Mutating a nanobody against a DUF4435 protein

The target is a DUF4435 domain-containing protein from Bacteroidota.

Target sequence: MNENIAFLELKYGNIYGGYPNFYAISEIALLVFERGSNKIFLESWINQADVDIVDVYAETDELGHTVRRVREVLNMRSNRRFRYDEEFRLSDRDLQFAFRNLRSTKAAVKNFLHKNLRKYRFDDMIVFDGRRDIFLCERSGVSFDYVNIIDIQKDLNRETDYLFSLNKLSTVIDFHTDRSYLRSYNLEYWLHPIAARQIMPGTAAFDAARLMMVFNEYHEHHGDFMLRAAKLLNKIQKRKEEEKEEANDSESDDGSSSDNID

Starting nanobody, numbered sequentially along the chain: EVQLLESGGGEVQPGGSLRLSCAASGFTDGIKPMSWYRQAPGKQREWVSHISVDGNTLYAESVKGRFTISRDNAKNTLYLQMSSLRAEDTAVYYCARPRRKNGYLEFVWGQGTLVTVKP

Folding the sequences together gives this model.
């Protein structure tokens, strides 16, 4: 009996020099975990459009605040990276050319995902903060009607009242790679070397692997997972209390002008 | 004084069915994801099933197709319908739910209910 669960991750960004909030998919990773055998199948797609996109990501800082960082600009066809320049702007002509190039890849996205949704039988697909990921796939013509989409970040946020990042959860489970092994505190899975070479920091495949390990740690080692997550969350809470006290002490010292008698 | 109380355990023959319940009381933080776990004698506690706030369900491979998790939010009660029971399903079954207390996270467990599947 083959019982599969899928994990979906994307990389995407805005057109460099174009309008804000227009996102293009640069990478897709679909990881399928076969329960019982612990086999991992990794399917990846890389956008080959000759379009420059801004590589921007969100993370949660130590105080629980969401911050956005610009990593760099990526040309998707050549895989060349260079520094982001906020003053750079495309002409209207060049912007229309970029849109046409991106439109031409929609069929490739649809074919990739529909092929693999049919190839692997699974009922559940796990995402992490995946609302935009799903939207971008659907905009390319992908249907997820027959798949139960589960956003584990949303579930963990409702469970803990804290918005974990995948980076923080990777720390919670002590995620790391060791040649062709994916490892965490309680789990270890072997990967075929072809798939293992795709799991590099900064790729959608890396994120899909981390997501699978987080999910499996949460469900197979729940007590240990929640203890470690609580330790991290409680450390953040303690730091907030320390900073509030430091601010109050500083304000009290500054504001006591009547006590400055020499 | 939050509490989780499991019930519905007992003895069954192989292939039989049981329905477990978990009554939640004292929680003031709304509807949260909940899980079932089990612990067989001499073994570590293992995850069985999970239900999200939106009602999405997940199952361990060993129970998928045989167990169904559900919830009645009006009664604050979590359920596990078990069918086609096997000897390896013999365990103490626990429900589990997180909460925040004074800004700190803790995880609330019930005391468990025993399920015995006769050889």
């Amino acid at each position: 009996m083959n019982e599969n669960i899928a994990f979906l991750e994307l990389k995407y960004g805005n057109i460099y020099g174009g309008y804000p909030n227009f996102y293009a998919i640069s990478e897709i990773a679909l990881l399928v975990f076969e329960r019982g055998s612990n086999k991992i199948f990794l399917e990846s797609w890389i956008n080959q459009a000759d379009v420059d996109i801004v590589d921007v990501y969100a993370e949660t800082d130590e105080l629980g605040h969401t911050v956005r960082r610009v990593r760099e600009v990526l040309n998707m066809r050549s895989n060349r990276r260079f520094r982001y320049d906020e003053e750079f702007r495309l002409s209207d002509r060049d912007l229309q050319f970029a849109f046409r190039n991106l439109r031409s890849t929609k069929a490739a996205v649809k074919n990739f995902l529909h092929k693999n949704l049919r190839k692997y039988r699974f009922d559940d697909m796990i995402v992490f903060d995946g609302r935009r990921d799903i939207f971008l796939c659907e905009r390319s013509g992908v249907s997820f009607d027959y798949v139960n989409i589960i956003d584990i970040q949303k579930d963990l946020n409702r469970e803990t009242d804290y918005l974990f990042s995948l980076n923080k959860l990777s720390t919670v489970i002590d995620f790391h790679t060791d040649r062709s092994y994916l490892r965490s505190y309680n789990l270890e899975y072997w990967l075929h070397p072809i798939a293992a070479r795709q799991i590099m920091p900064g790729t959608a495949a890396f994120d899909a692997a981390r997501l699978m390990m987080v999910f499996n740690e949460y469900h197979e080692h729940h007590g240990d997972f929640m203890l470690r997550a609580a330790k991290l969350l409680n450390k953040i809470q303690k730091r907030k209390e320390e900073e509030k006290e430091e601010a109050n002490d500083s304000e009290s010292d500054d504001g006591s002008s009547s006590d400055n008698i020499d | 004084e939050v509490q989780l109380l499991e019930s519905g355990g007992g003895e069954v023959q192989p292939g039989g069915s049981l329905r477990l319940s978990c009554a939640a009381s004292g929680f003031t933080d709304g509807i949260k994801p909940m899980s079932w776990y089990r612990q067989a004698p001499g073994k570590q506690r293992e995850w069985v099933s999970h239900i999200s706030v939106d009602g999405n369900t997940l199952y361990a491979e060993s129970v998928k197709g045989r167990f169904t998790i559900s919830r009645d939010n009006a009664k604050n009660t979590l359920y596990l319908q078990m069918s086609s029971l096997r000897a390896e399903d013999t365990a103490v079954y626990y429900c589990a739910r997180p909460r925040r207390k004074n800004g700190y996270l803790e995880f609330v467990w019930g005391q468990g209910t025993l399920v015995t599947v006769k050889p």

All structures and outcomes here are computed predictions about the binding interface, not measurements.

1. Does L105S cost us anything in binding? Yes, predicted binding falls sharply. In the binder's CDR3, L105 rests against target T160, A230 and L233, and its backbone hydrogen-bonds to target N234. Serine yields no reliable bound pose, perhaps because it is too small and polar for this patch. The starting design remains the template, the best design so far.

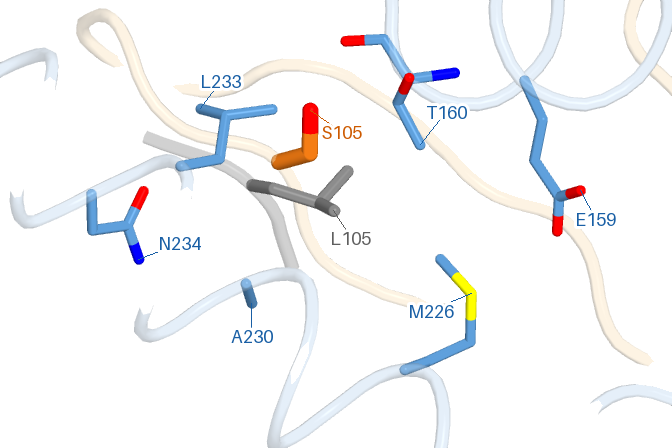
L105S overlaid on the template's pose near target T160, A230, L233 and N234, with the old side chain gray, the new one orange and target residues blue. In every panel, a dashed line is a polar contact in that particular model; the text goes by what most predictions agree on, which may be fewer bonds.

2. What does F107D do to target engagement? It probably weakens it greatly. The CDR3 phenylalanine lies against target H222 and M226, and with aspartate the binder cannot be placed with confidence. A short, charged side chain likely makes a poor substitute for the ring.

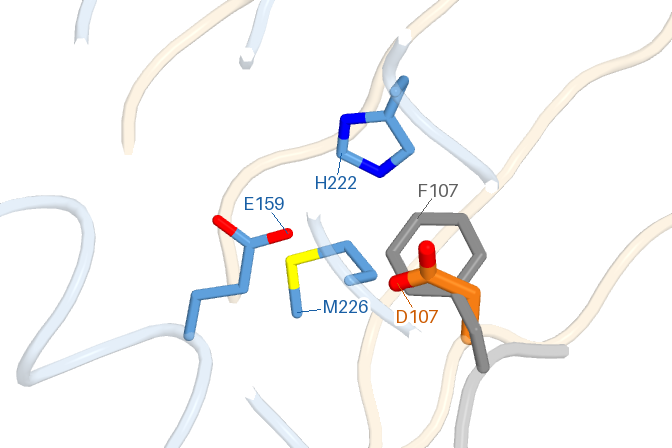
F107D overlaid on the template's pose near target E159, H222 and M226.

3. Is Y104F an upgrade? Yes, a predicted upgrade. The CDR3 tyrosine contacts target N234 and Q237 and hydrogen-bonds to E241. Phenylalanine gives up that bond but lies along the target helix against N234, Q237, K238 and E241, suggesting that the ring matters more than the hydroxyl. Although binder D54 now sits near the like-charged target D155, this candidate becomes the template.

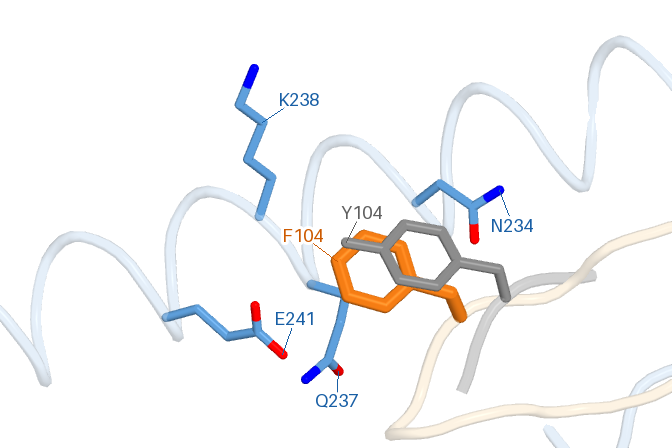
Y104F beside target N234, Q237, K238 and E241.

4. Is R100K a gain or a loss for binding? A large loss, as modelled. Both CDR3 side chains hydrogen-bond to the backbone of target T160 and D161, but lysine leans on D161 where arginine reaches L233. The pose also shifts, parting binder W47 from target H222 and binder L58 from target H219, while easing the like-charge pairing at binder D54. Positive charge alone seems insufficient to hold the arrangement.

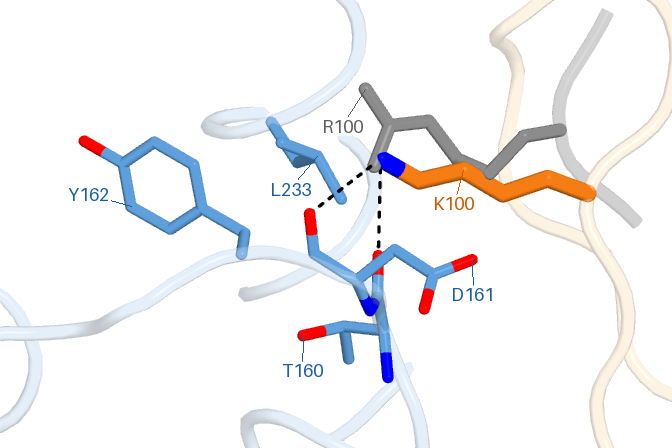
R100K beside target T160, D161, Y162 and L233.

5. Does L105N outperform the template? No, it is predicted to underperform badly. Leucine's fit against target T160, A230 and L233 gives way to an uncertain pose. Asparagine is close to leucine in size, so its polarity is a likely problem.

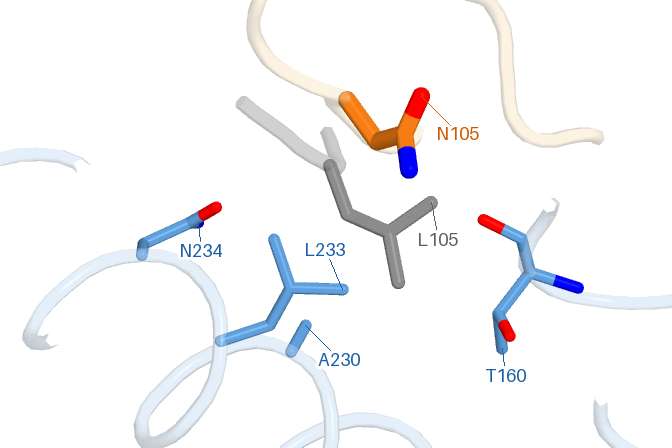
L105N overlaid on the template's pose near target T160, A230, L233 and N234.

6. Does L105S cost us binding with Y104F in place? Yes, the computed loss is again large, and no dependable pose emerges. The neighboring phenylalanine apparently cannot make up for leucine's hold on target T160, A230 and L233.

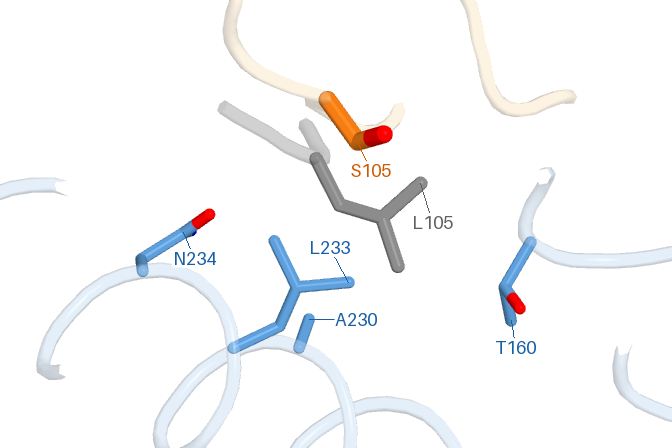
L105S overlaid on the template's pose near target T160, A230, L233 and N234.

7. How does L58I affect target engagement? Stronger engagement is predicted. In the current template, this CDR2 leucine touches target H219 and H222, and isoleucine does the same. Its different branching may fit the histidines better, but the contacts do not explain the gain. L58I joins Y104F in the template.

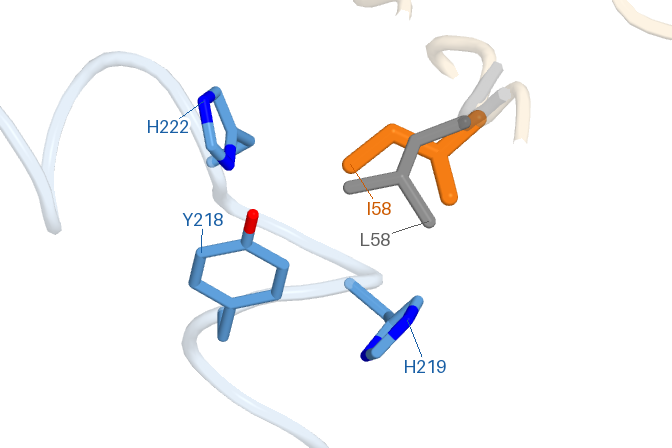
L58I beside target Y218, H219 and H222.

8. Is I58Q an upgrade? No, a steep predicted downgrade. Glutamine stays against target H219 and adds a hydrogen bond to it, but loses isoleucine's contact with target H222. The polar bond seems a poor trade for nonpolar coverage of both histidines.

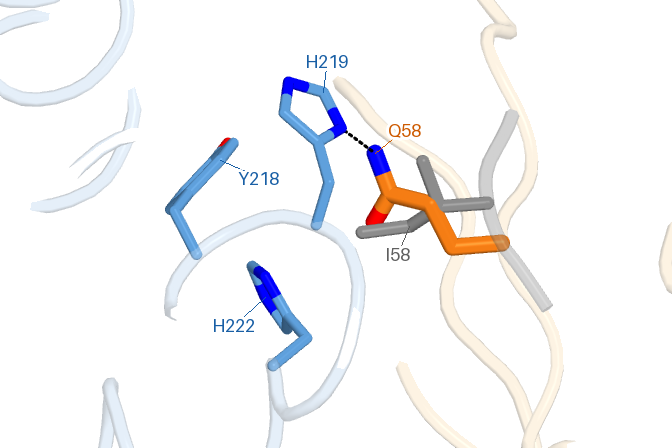
I58Q beside target Y218, H219 and H222.

9. Is L105S a gain or a loss on the L58I/Y104F template? A heavy loss, by prediction. Leucine still nestles among target T160, A230 and L233, while serine leaves the binder without a convincing placement. The improvement in CDR2 does not appear to lessen the need for this CDR3 anchor.

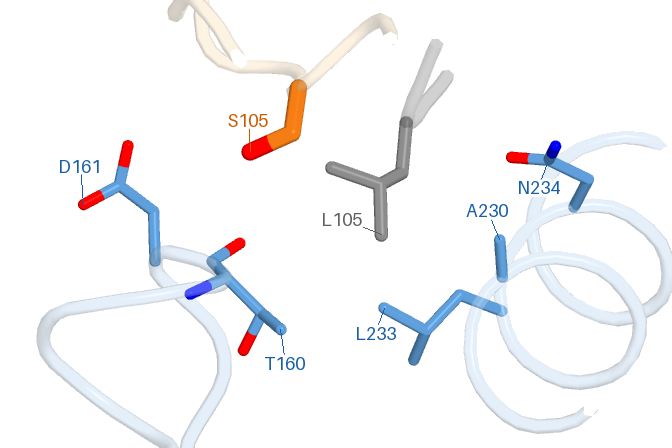
L105S overlaid on the template's pose near target T160, A230, L233 and N234.

10. Does P98L outperform the template? No, they are expected to perform alike. The CDR3 proline only grazes target E159. Leucine also brushes target M226 and A230, presumably too lightly to matter. The template keeps proline.

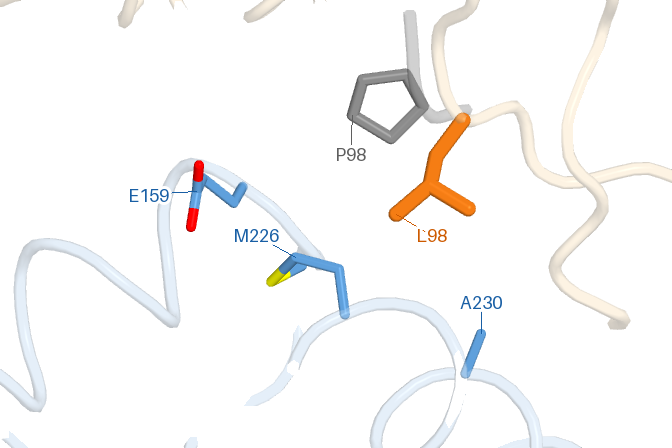
P98L beside target E159, M226 and A230.

11. Does G103T cost us anything? Yes, a great deal of predicted binding. This CDR3 glycine hardly meets target Q237, yet threonine leaves no trustworthy pose. So faint a contact does not explain the loss; glycine may permit a loop shape that a branched side chain resists.

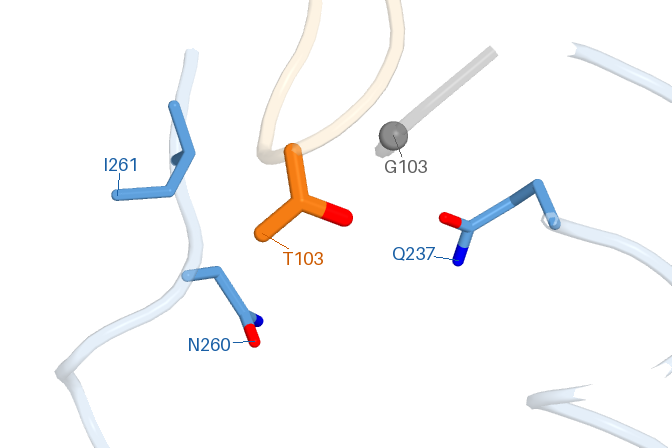
G103T overlaid on the template's pose near target Q237, N260 and I261.

12. What does F104T mean for target engagement? Weaker engagement is expected. Threonine keeps contact with target N234 and Q237 but not K238 or E241, probably because it is too short. Nearby, binder R100 gains contact with target Y162 and loses its hydrogen bond to the backbone of target T160.

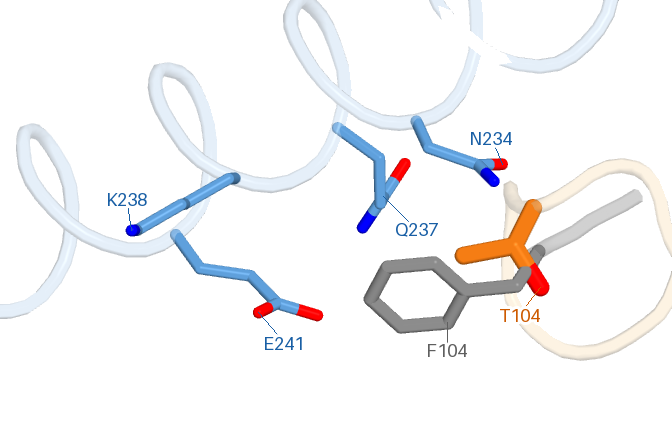
F104T beside target N234, Q237, K238 and E241.

13. Is L105N an upgrade on the L58I/Y104F template? No, a severe computed downgrade, again without a reliable pose. An amide is costly to pull out of water, and the largely nonpolar patch at target T160, A230 and L233 probably offers it little in return.

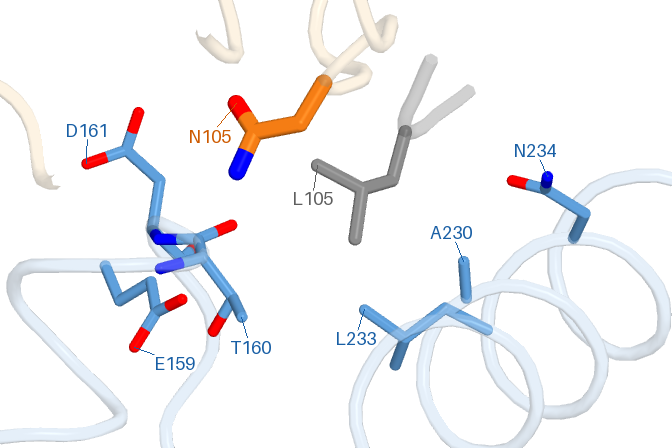
L105N overlaid on the template's pose near target T160, A230, L233 and N234.

14. Is F104L a gain or a loss for binding? A modelled loss. Like threonine, leucine touches target N234 and Q237 but misses K238 and E241. Being hydrophobic is apparently not enough here without the reach of an aromatic ring.

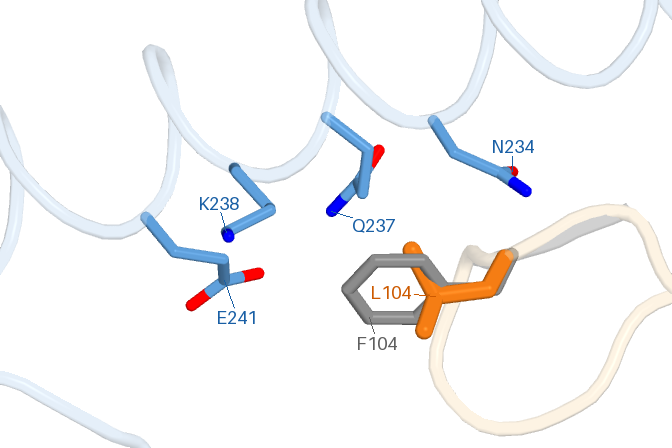
F104L beside target N234, Q237, K238 and E241.

15. Does P33A outperform the template? Yes, it is predicted to. This CDR1 position touches target E159 either way, so the differences lie around it. Binder I31 now meets target E159, binder H50 hydrogen-bonds to that same glutamate, and binder R100 contacts target Y162. In exchange, binder K32 loses its salt bridge to target D161, and R100 its bond to the backbone of target T160. Removing the rigid proline may let its neighbors settle around the glutamate. P33A enters the template.

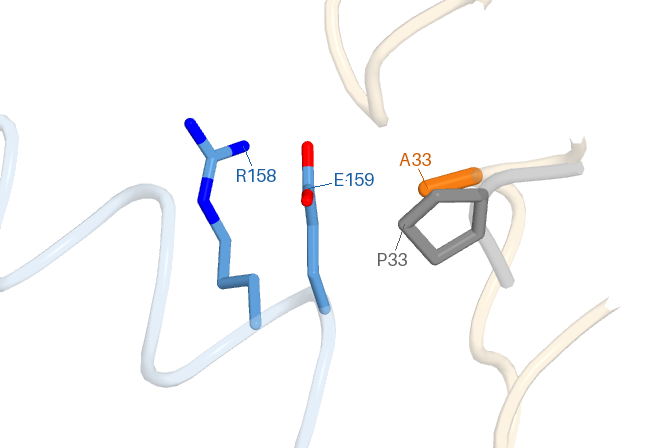
P33A beside target R158 and E159.

16. Does the reverse mutation F104Y cost us anything? No, predicted binding holds. Tyrosine keeps contact with target N234, Q237 and E241, regains the hydrogen bond to E241 and lets go of K238. Phenylalanine's earlier advantage thus seems to depend on the rest of the design. The template keeps F104.

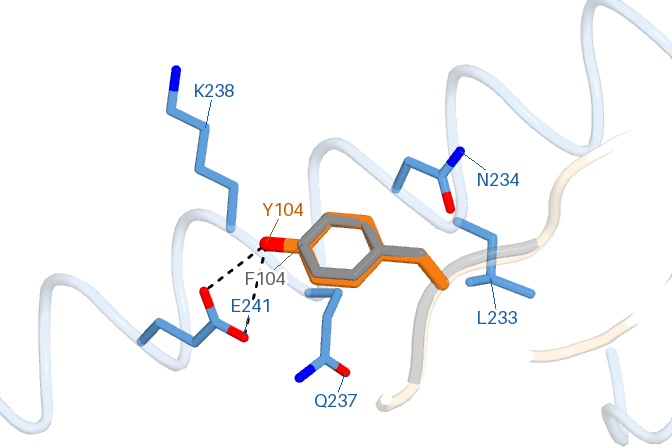
F104Y beside target N234, Q237, K238 and E241.

17. What follows from S35R for target engagement? Much weaker engagement is predicted. The CDR1 serine only skims target H222. Arginine reaches target M226, but the binder's framework Y37 loses contact with target G223. A long, charged side chain may crowd this part of the interface, and the candidate is not carried forward.

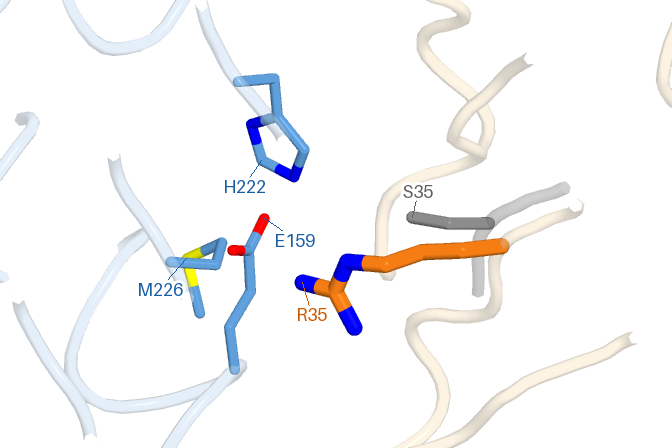
S35R beside target E159, H222 and M226.

The best design overall carries P33A/L58I/Y104F and is predicted to bind far better than the start, with a confidently modelled interface: EVQLLESGGGEVQPGGSLRLSCAASGFTDGIKAMSWYRQAPGKQREWVSHISVDGNTIYAESVKGRFTISRDNAKNTLYLQMSSLRAEDTAVYYCARPRRKNGFLEFVWGQGTLVTVKP

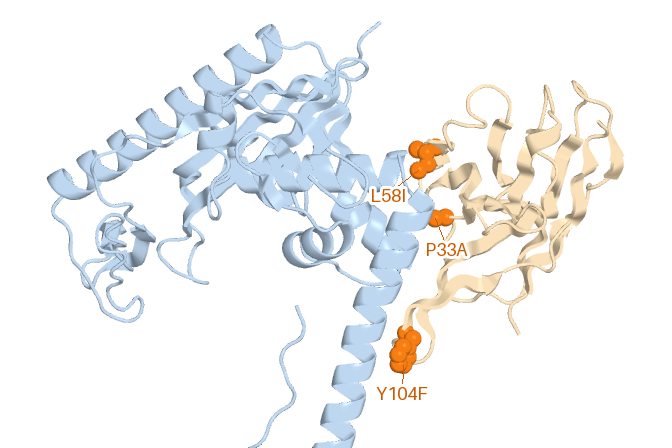
The whole final complex, with the target pale blue, the binder pale orange and the side chains of P33A/L58I/Y104F as orange spheres.

What does this target want from a binder? In CDR3, the predictions favor nonpolar anchors: L105 against target T160, A230 and L233, and F107 against target M226 and A230. They favor an aromatic ring at binder position 104, spanning the target helix from N234 to E241, with phenylalanine matching or beating tyrosine. Arginine is preferred to lysine at binder position 100, where it bonds to the backbone of target D161 and rests on Y162.

Outside CDR3, they favor isoleucine at binder position 58, against target H219 and H222, and alanine at position 33, beside target E159. Untested positions complete the modelled interface: binder H50 hydrogen-bonds to target E159, Y218 and H222, binder V53 and D54 engage target R158, and binder Y37 and W47 cover target G223.

The predictions argue against polar replacements at binder positions 58, 105 and 107, shorter side chains at 104, threonine in place of G103 and arginine in place of S35.